Designing a minibinder against a PadR family regulator

The target is a PadR family transcriptional regulator from Actinomycetota.

Target sequence: MRGVLGLCVLRTVADGDTYGYAIAQGLERAGLGTVKGGTLYPLLSRFESAGLLEAQWEPGDGGPGRKHYRLTEDGHRELREGSARWARFADLTRTRLTGHPPATGPATTPRKQP

Starting binder sequence: MKLTEEEEFDLAFYLEAIIELKPSDKLKEGKQKIIDFVNALRKNSSELSPEYKRKQAKELLDILDEMEKEFPENKELFKFAKKFLKFIESQ

Computed backbone of the complex, before any changes:
Amino acid sequence: MRGVLGLCVLRTVADGDTYGYAIAQGLERAGLGTVKGGTLYPLLSRFESAGLLEAQWEPGDGGPGRKHYRLTEDGHRELREGSARWARFADLTRTRLTGHPPATGPATTPRKQP
Amino acid sequence: MKLTEEEEFDLAFYLEAIIELKPSDKLKEGKQKIIDFVNALRKNSSELSPEYKRKQAKELLDILDEMEKEFPENKELFKFAKKFLKFIESQ
Repeated sequence: MRGVLGLCVLRTVADGDTYGYAIAQGLERAGLGTVKGGTLYPLLSRFESAGLLEAQWEPGDGGPGRKHYRLTEDGHRELREGSARWARFADLTRTRLTGHPPATGPATTPRKQP
Repeated sequence: MKLTEEEEFDLAFYLEAIIELKPSDKLKEGKQKIIDFVNALRKNSSELSPEYKRKQAKELLDILDEMEKEFPENKELFKFAKKFLKFIESQ
């Protein structure tokens, strides 16, 4: 689940949904269903440890406060590069899943020697 | 002075993360009490009495104190969950 779900999390944070409640709501709006803390928190923690996210605790007004995340420079790079790899994978497998030919790639046609 | 809807969500979020740390079998009953409380909060929090929430928060604080001993590398997670539970207990 770290693959595409991880990319969706990075995207959600990049879009401004920067804390647990907001990230979970953003993933649900994106059609990924309910993502619980048991899945999401370890992912956020690993991204923080890997330097893809950084976090800052903001105290609350009379409440417990919240932990905000933002993408680092490495996090933005991983979001771009990982998304491109996923998009390519989806294109390559589309014919197998739908029966439609892929858009295109270079065709190699044998040449006849003179 | 009660937790907002977003704050209750965050409590459930942290408790769900604690459940997934896979505590030892001796904490299995405590883990189930955490699961039951999270389910109650997510299903019908507004129908739960403040007295019920205070009682559950008190029990969960004891459970988390024991559970934390198995996961010293997760002190931040336990600290946050306890912070919300202490707020509920004080109400």

Every structure and binding outcome here is a computed prediction about the interface, and none has been checked by experiment.

Round 1 tries L77D in the binder's fourth helix, where leucine rests against target Y41. Predicted binding is much weaker. The aspartate still touches Y41 and adds a hydrogen bond to it, but that probably cannot repay the cost of partly burying a charge. The starting design remains the incumbent, the best so far.

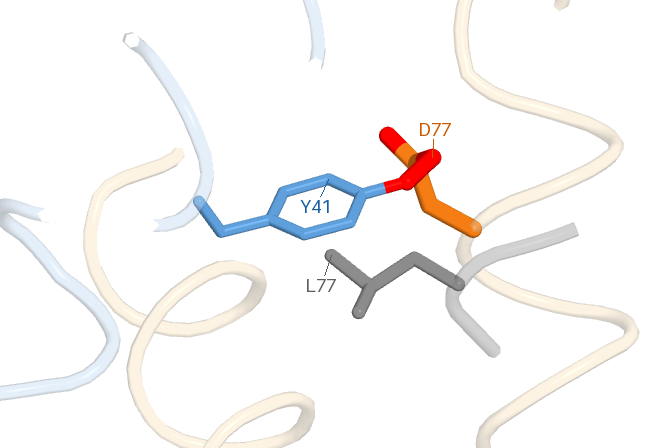
Binder L77D beside target Y41, with the old side chain gray, the new one orange and the target blue. Here and below, any dashes link polar atoms that lie close in one sampled model; the discussion ignores those that don't recur across predictions.

Round 2 makes E76Q, replacing a binder glutamate that forms a salt bridge with target K67. Predicted affinity is about the same, and the incumbent stays. The glutamine has no lasting target contact and binder K83 leaves target P64, suggesting that neither interaction matters much here.

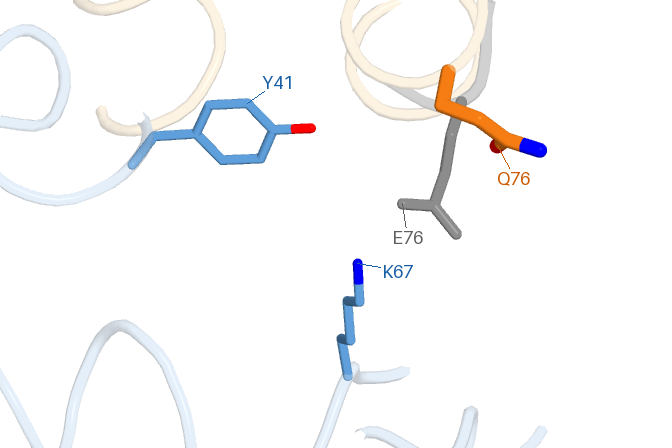
Binder E76Q with target Y41 and K67.

In round 3 the substitution is E16L, in the binder's first helix. The glutamate lies against target K36 and G37 and hydrogen bonds to the G37 backbone. The variant is far inferior by the score. It cannot be placed reliably on the target, perhaps because a leucine side chain cannot supply that bond.

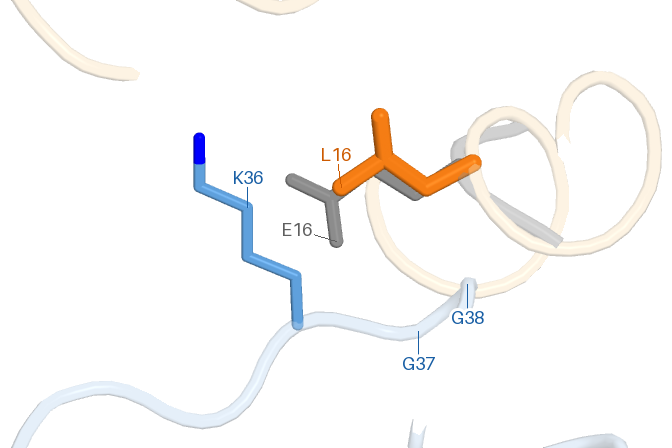
Binder E16L overlaid on the earlier design's pose, with target K36, G37 and G38.

Round 4 shortens the same glutamate beside target K36 and G37 with E16A. This is predicted to impair binding severely. Alanine makes no stable contact, and binder E20 loses target G38. With both a large and a small nonpolar residue faring badly, the glutamate's polar tip looks important.

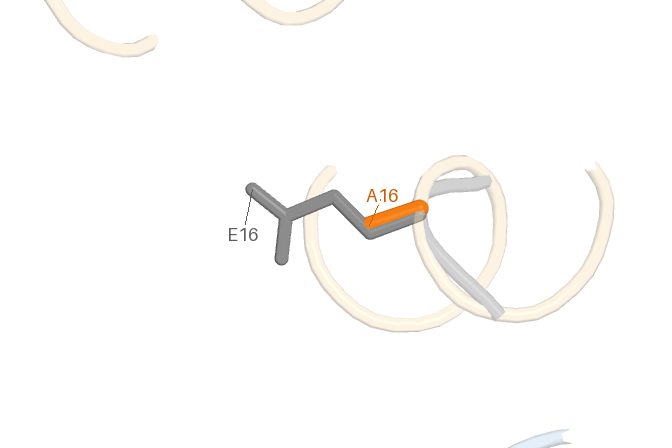
Binder E16A, with the old binder overlaid on the new pose and no target residue near enough to draw.

Round 5 introduces A17S, adding a hydroxyl to a binder alanine that touches target Y41. Predicted affinity is lower. The serine trades Y41 for target G37, hydrogen bonding to its backbone. Among other shifts, binder F9, F13 and E16 lose target A24, L40 and K36 respectively, so the new bond may draw the helix away from a better fit.

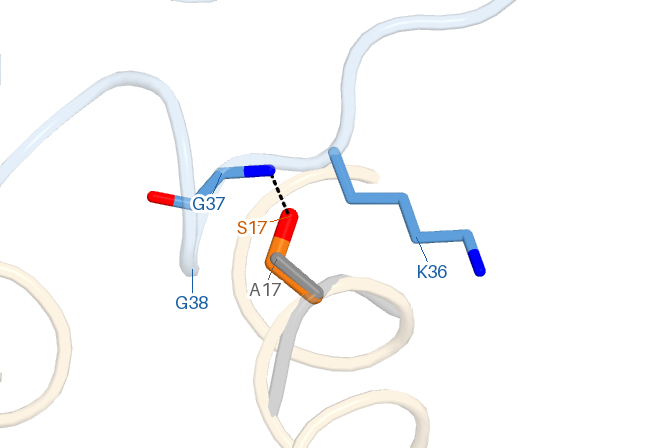
Binder A17S with target K36, G37 and G38, the old binder overlaid on the new pose.

For round 6, L77F puts an aromatic ring in place of the binder leucine that meets target Y41. The result is expected to be a much weaker binder. No dependable bound structure emerges, so crowding by the larger ring is only a guess.

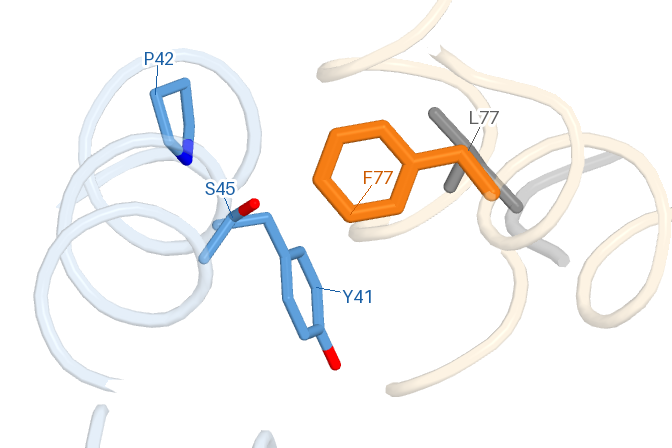
Binder L77F with target Y41, P42 and S45.

Round 7 tests E7Y in the binder's first helix, where glutamate touches P64 in a target loop. Predicted binding is essentially unchanged, and the substitution is not kept. Tyrosine spreads across target G63, P64 and R66, and binder D10 gains a salt bridge to R66. Losses may offset this, since binder L3 and K83 leave P64 and binder F9 leaves target A24.

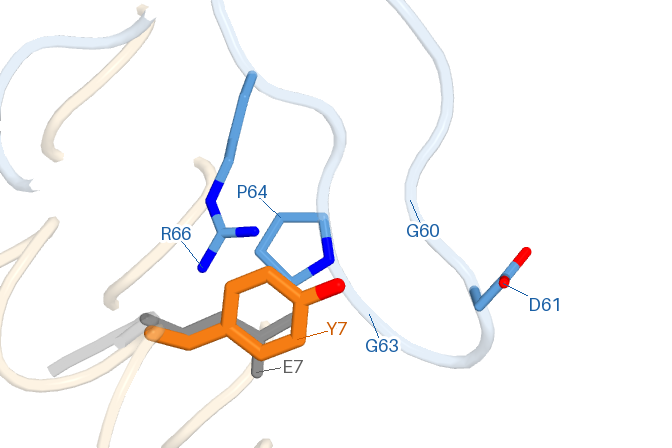
Binder E7Y with target G60, D61, G63, P64 and R66.

Round 8 pairs L3R with L77N, replacing binder leucines that contact target P64 and Y41 respectively. Predicted affinity is far lower. The arginine only grazes target G60, while the asparagine stays against Y41. Both substitutions give up hydrophobic surface, a plausible cost, but their effects cannot be separated.

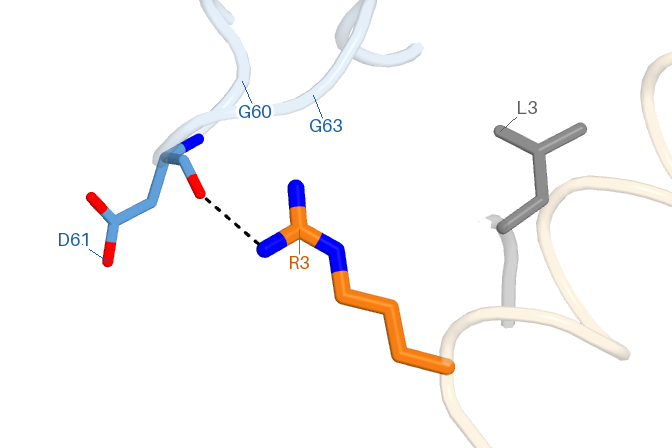
Binder L3R with target G60, D61 and G63, the old binder overlaid on the new pose.

Round 9 combines Q56N and F80A. Binder Q56, in the third helix, has no persistent target contact, while F80, in the fourth, leans on target W57 and K67. Predicted binding is stronger, and the pair enters the incumbent. Binder N56 remains out of contact, A80 keeps W57, and F84 now reaches W57 too, although E76 loses its salt bridge to K67. Less bulk may let the helix settle against the target's strands, but neither substitution is tested alone.

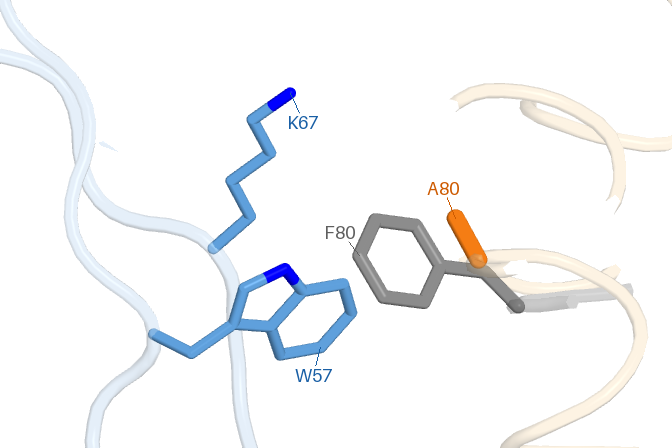
Binder F80A with target W57 and K67.

In round 10, F13W enlarges the binder ring seated among target G37, L40 and Y41. The variant is inferior by the score. Tryptophan keeps those partners and adds target G20 and L44, but binder E16 loses target K36. The bigger ring may gain its extra reach at the expense of the surrounding fit.

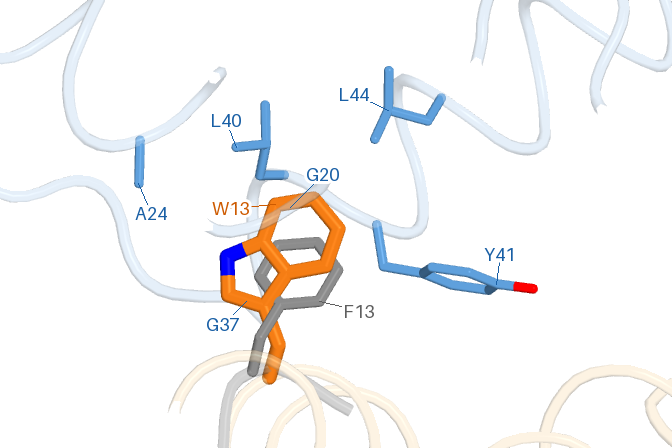
Binder F13W with target G20, A24, G37, L40, Y41 and L44.

Round 11 applies E7Y to the updated incumbent, whose glutamate still touches target P64. The substitution is predicted to improve binding and is carried forward. Tyrosine again covers target G63, P64 and R66. Binder F13 gains target G20 and binder E76 recovers its salt bridge, while binder L3 and E6 lose target P64 and Y19 respectively. Unlike in round 7, binder K83 and F9 give up nothing, which may explain why the same substitution helps in this background.

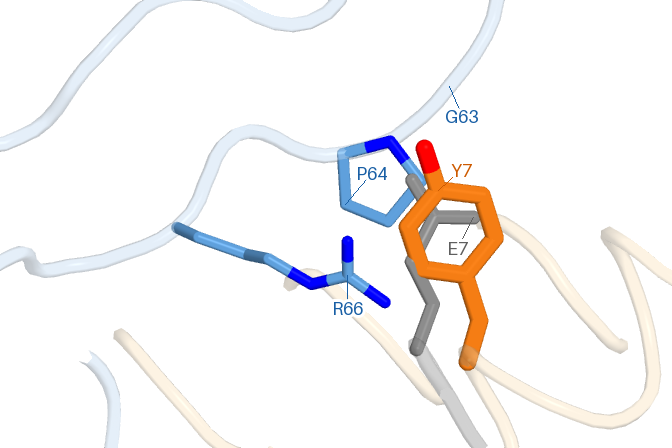
Binder E7Y with target G63, P64 and R66.

Round 12 revisits F13W, with the binder phenylalanine now contacting target G20, G37, L40 and Y41. Predicted binding is much weaker. Tryptophan adds target L44, and nearby binder residues gain contacts with target Y21 and A24. The contacts do not explain the drop, though both attempts are consistent with a site sized for phenylalanine.

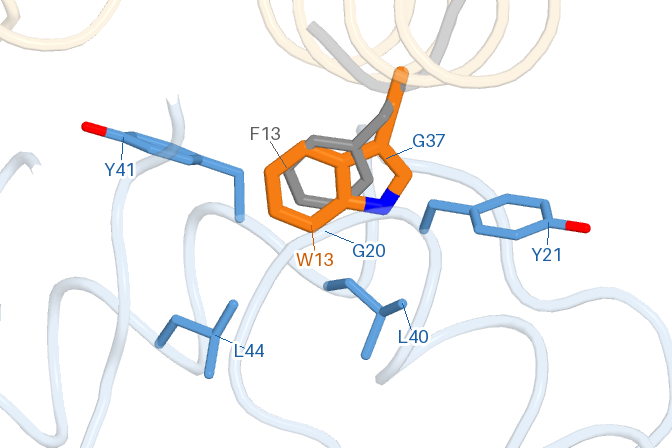
Binder F13W with target G20, Y21, G37, L40, Y41 and L44.

Round 13 makes E6Y, at a binder glutamate that forms a salt bridge with target R66. Predicted affinity is higher, and Y6 joins the incumbent. The tyrosine only brushes R66, but binder D10 now nestles against that arginine. The benefit may be indirect, with the removal of a competing negative charge letting D10 engage R66 more closely.

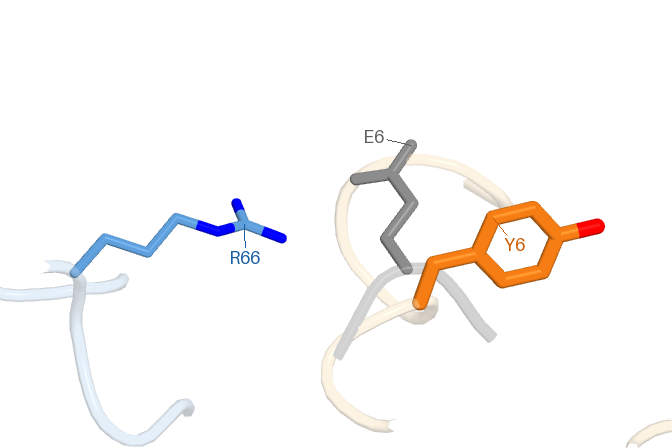
Binder E6Y with target R66.

With Y7E, round 14 restores the original residue where the binder tyrosine covers target G63, P64 and R66. This design is expected to be a far weaker binder. Glutamate retains only P64, and the salt bridges from binder D10 and E76 to target R66 and K67 disappear. Contacts with target Y21 return, but apparently cannot replace a ring lying along the loop.

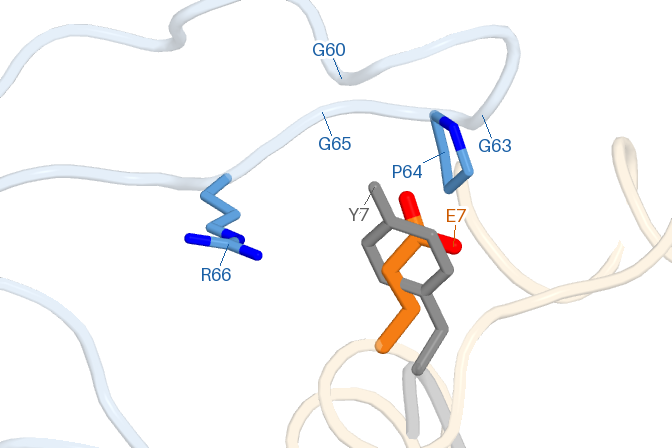
Binder Y7E with target G60, G63, P64, G65 and R66.

Round 15 brings E16H together with K83Y. Binder E16 touches target K36 and bonds to the G37 backbone, while binder K83 lies against target W57 and P64. By the score, the pair is greatly inferior. Histidine bonds to the backbone of target G38 instead, the new tyrosine adds a backbone bond to target G65, and binder Y7 loses target G63 and R66. Earlier rounds make the loss of E16 a suspect, but disturbed loop packing could also contribute.

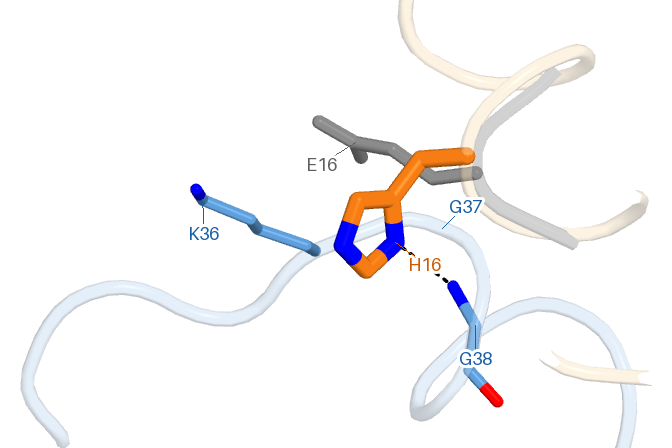
Binder E16H with target K36, G37 and G38.

Round 16 tries Y6E and Y7D, replacing one binder tyrosine that skims target R66 and another that spans target G63, P64 and R66. Predicted affinity is much lower. Both acids form salt bridges with R66, and E6 hydrogen bonds to target Y19, yet binder D10, F13 and K83 each lose some packing. This loop seems to prefer an aromatic surface to a cluster of negative charges.

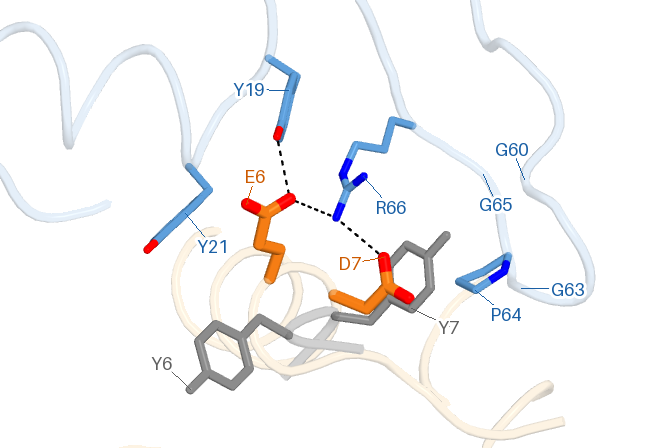
Binder Y6E and Y7D with target residues including Y19, Y21, G63, P64 and R66.

In round 17, E16W and L77W replace the binder glutamate at target K36 and G37 and the binder leucine at target Y41. Together they are predicted to impair binding sharply. The bound arrangement is too uncertain to read contacts from. Either bulky ring could be responsible, as both positions have already proved sensitive on their own.

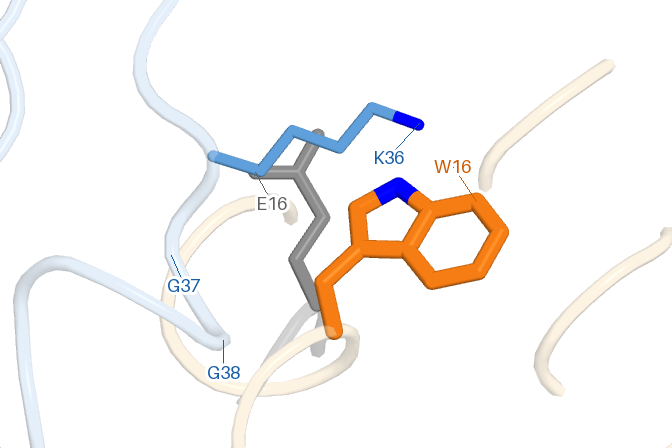
Binder E16W with target K36, G37 and G38.

Round 18 tests F87V in the binder's fourth helix, where phenylalanine sits against target G63 and P64. Predicted binding is far weaker. Valine reaches only P64, and target R66 now lies against binder Y6 in place of Y7. A short, branched side chain probably cannot cover this glycine-rich loop as a flat ring does.

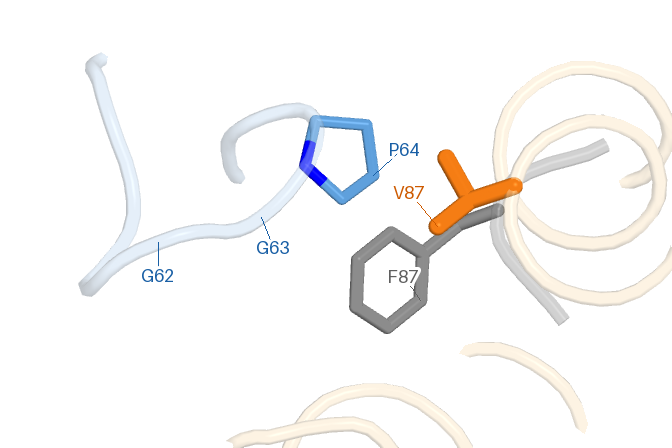
Binder F87V with target G62, G63 and P64.

Round 19 makes Y14V, at a binder tyrosine that rests on target Y41. The variant is far inferior by the score, and the incumbent stands. With no trustworthy placement on the target, the reason is uncertain, though valine may leave a gap beside Y41.

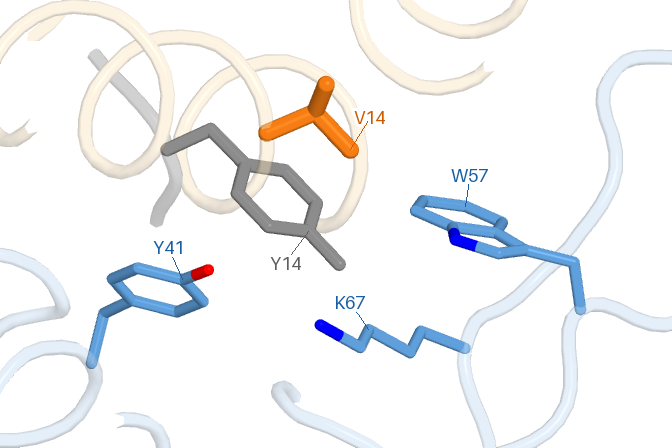
Binder Y14V with target Y41, W57 and K67.

The best design overall comes from round 13 and carries E6Y, E7Y, Q56N and F80A. Its interface is modelled with confidence, and its predicted binding is much stronger than that of the starting design.

Final binder sequence: MKLTEYYEFDLAFYLEAIIELKPSDKLKEGKQKIIDFVNALRKNSSELSPEYKRKNAKELLDILDEMEKEFPENKELFKAAKKFLKFIESQ

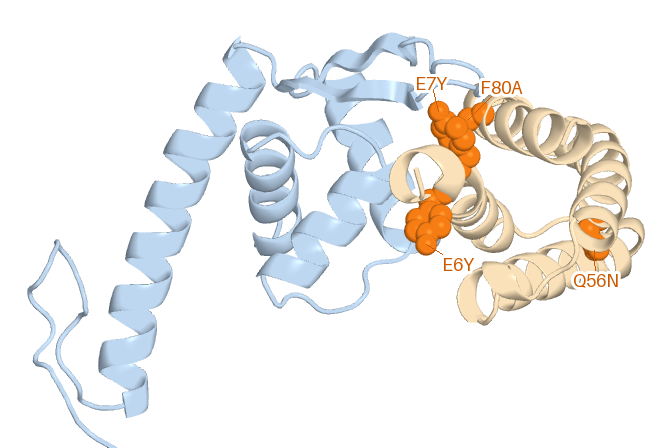
The final complex, with the target pale blue, the binder pale orange and the side chains that differ from the start as orange spheres.

The predictions favor a binder whose first and fourth helices cover two patches of this target. Around target G37 and Y41, they favor closely fitted side chains on the binder: phenylalanine at 13, tyrosine at 14, alanine at 17 and leucine at 77, with glutamate at 16 to hydrogen bond to the G37 backbone.

Along the target's G63 to R66 stretch, they favor aromatic rings at binder positions 7 and 87, an aspartate at 10 to pair with R66, and tyrosine over another acid at 6. Binder K83 and F84 link target P64 and W57, and a small residue at binder position 80 fits beside W57, although its benefit is seen only together with Q56N.

The predictions argue against enlarging binder F13, replacing E16 or L77, making A17 polar, shrinking Y14 or F87, or crowding acids around target R66. Extra hydrogen bonds and salt bridges are a poor guide here, since several variants gain them and still have weaker predicted binding.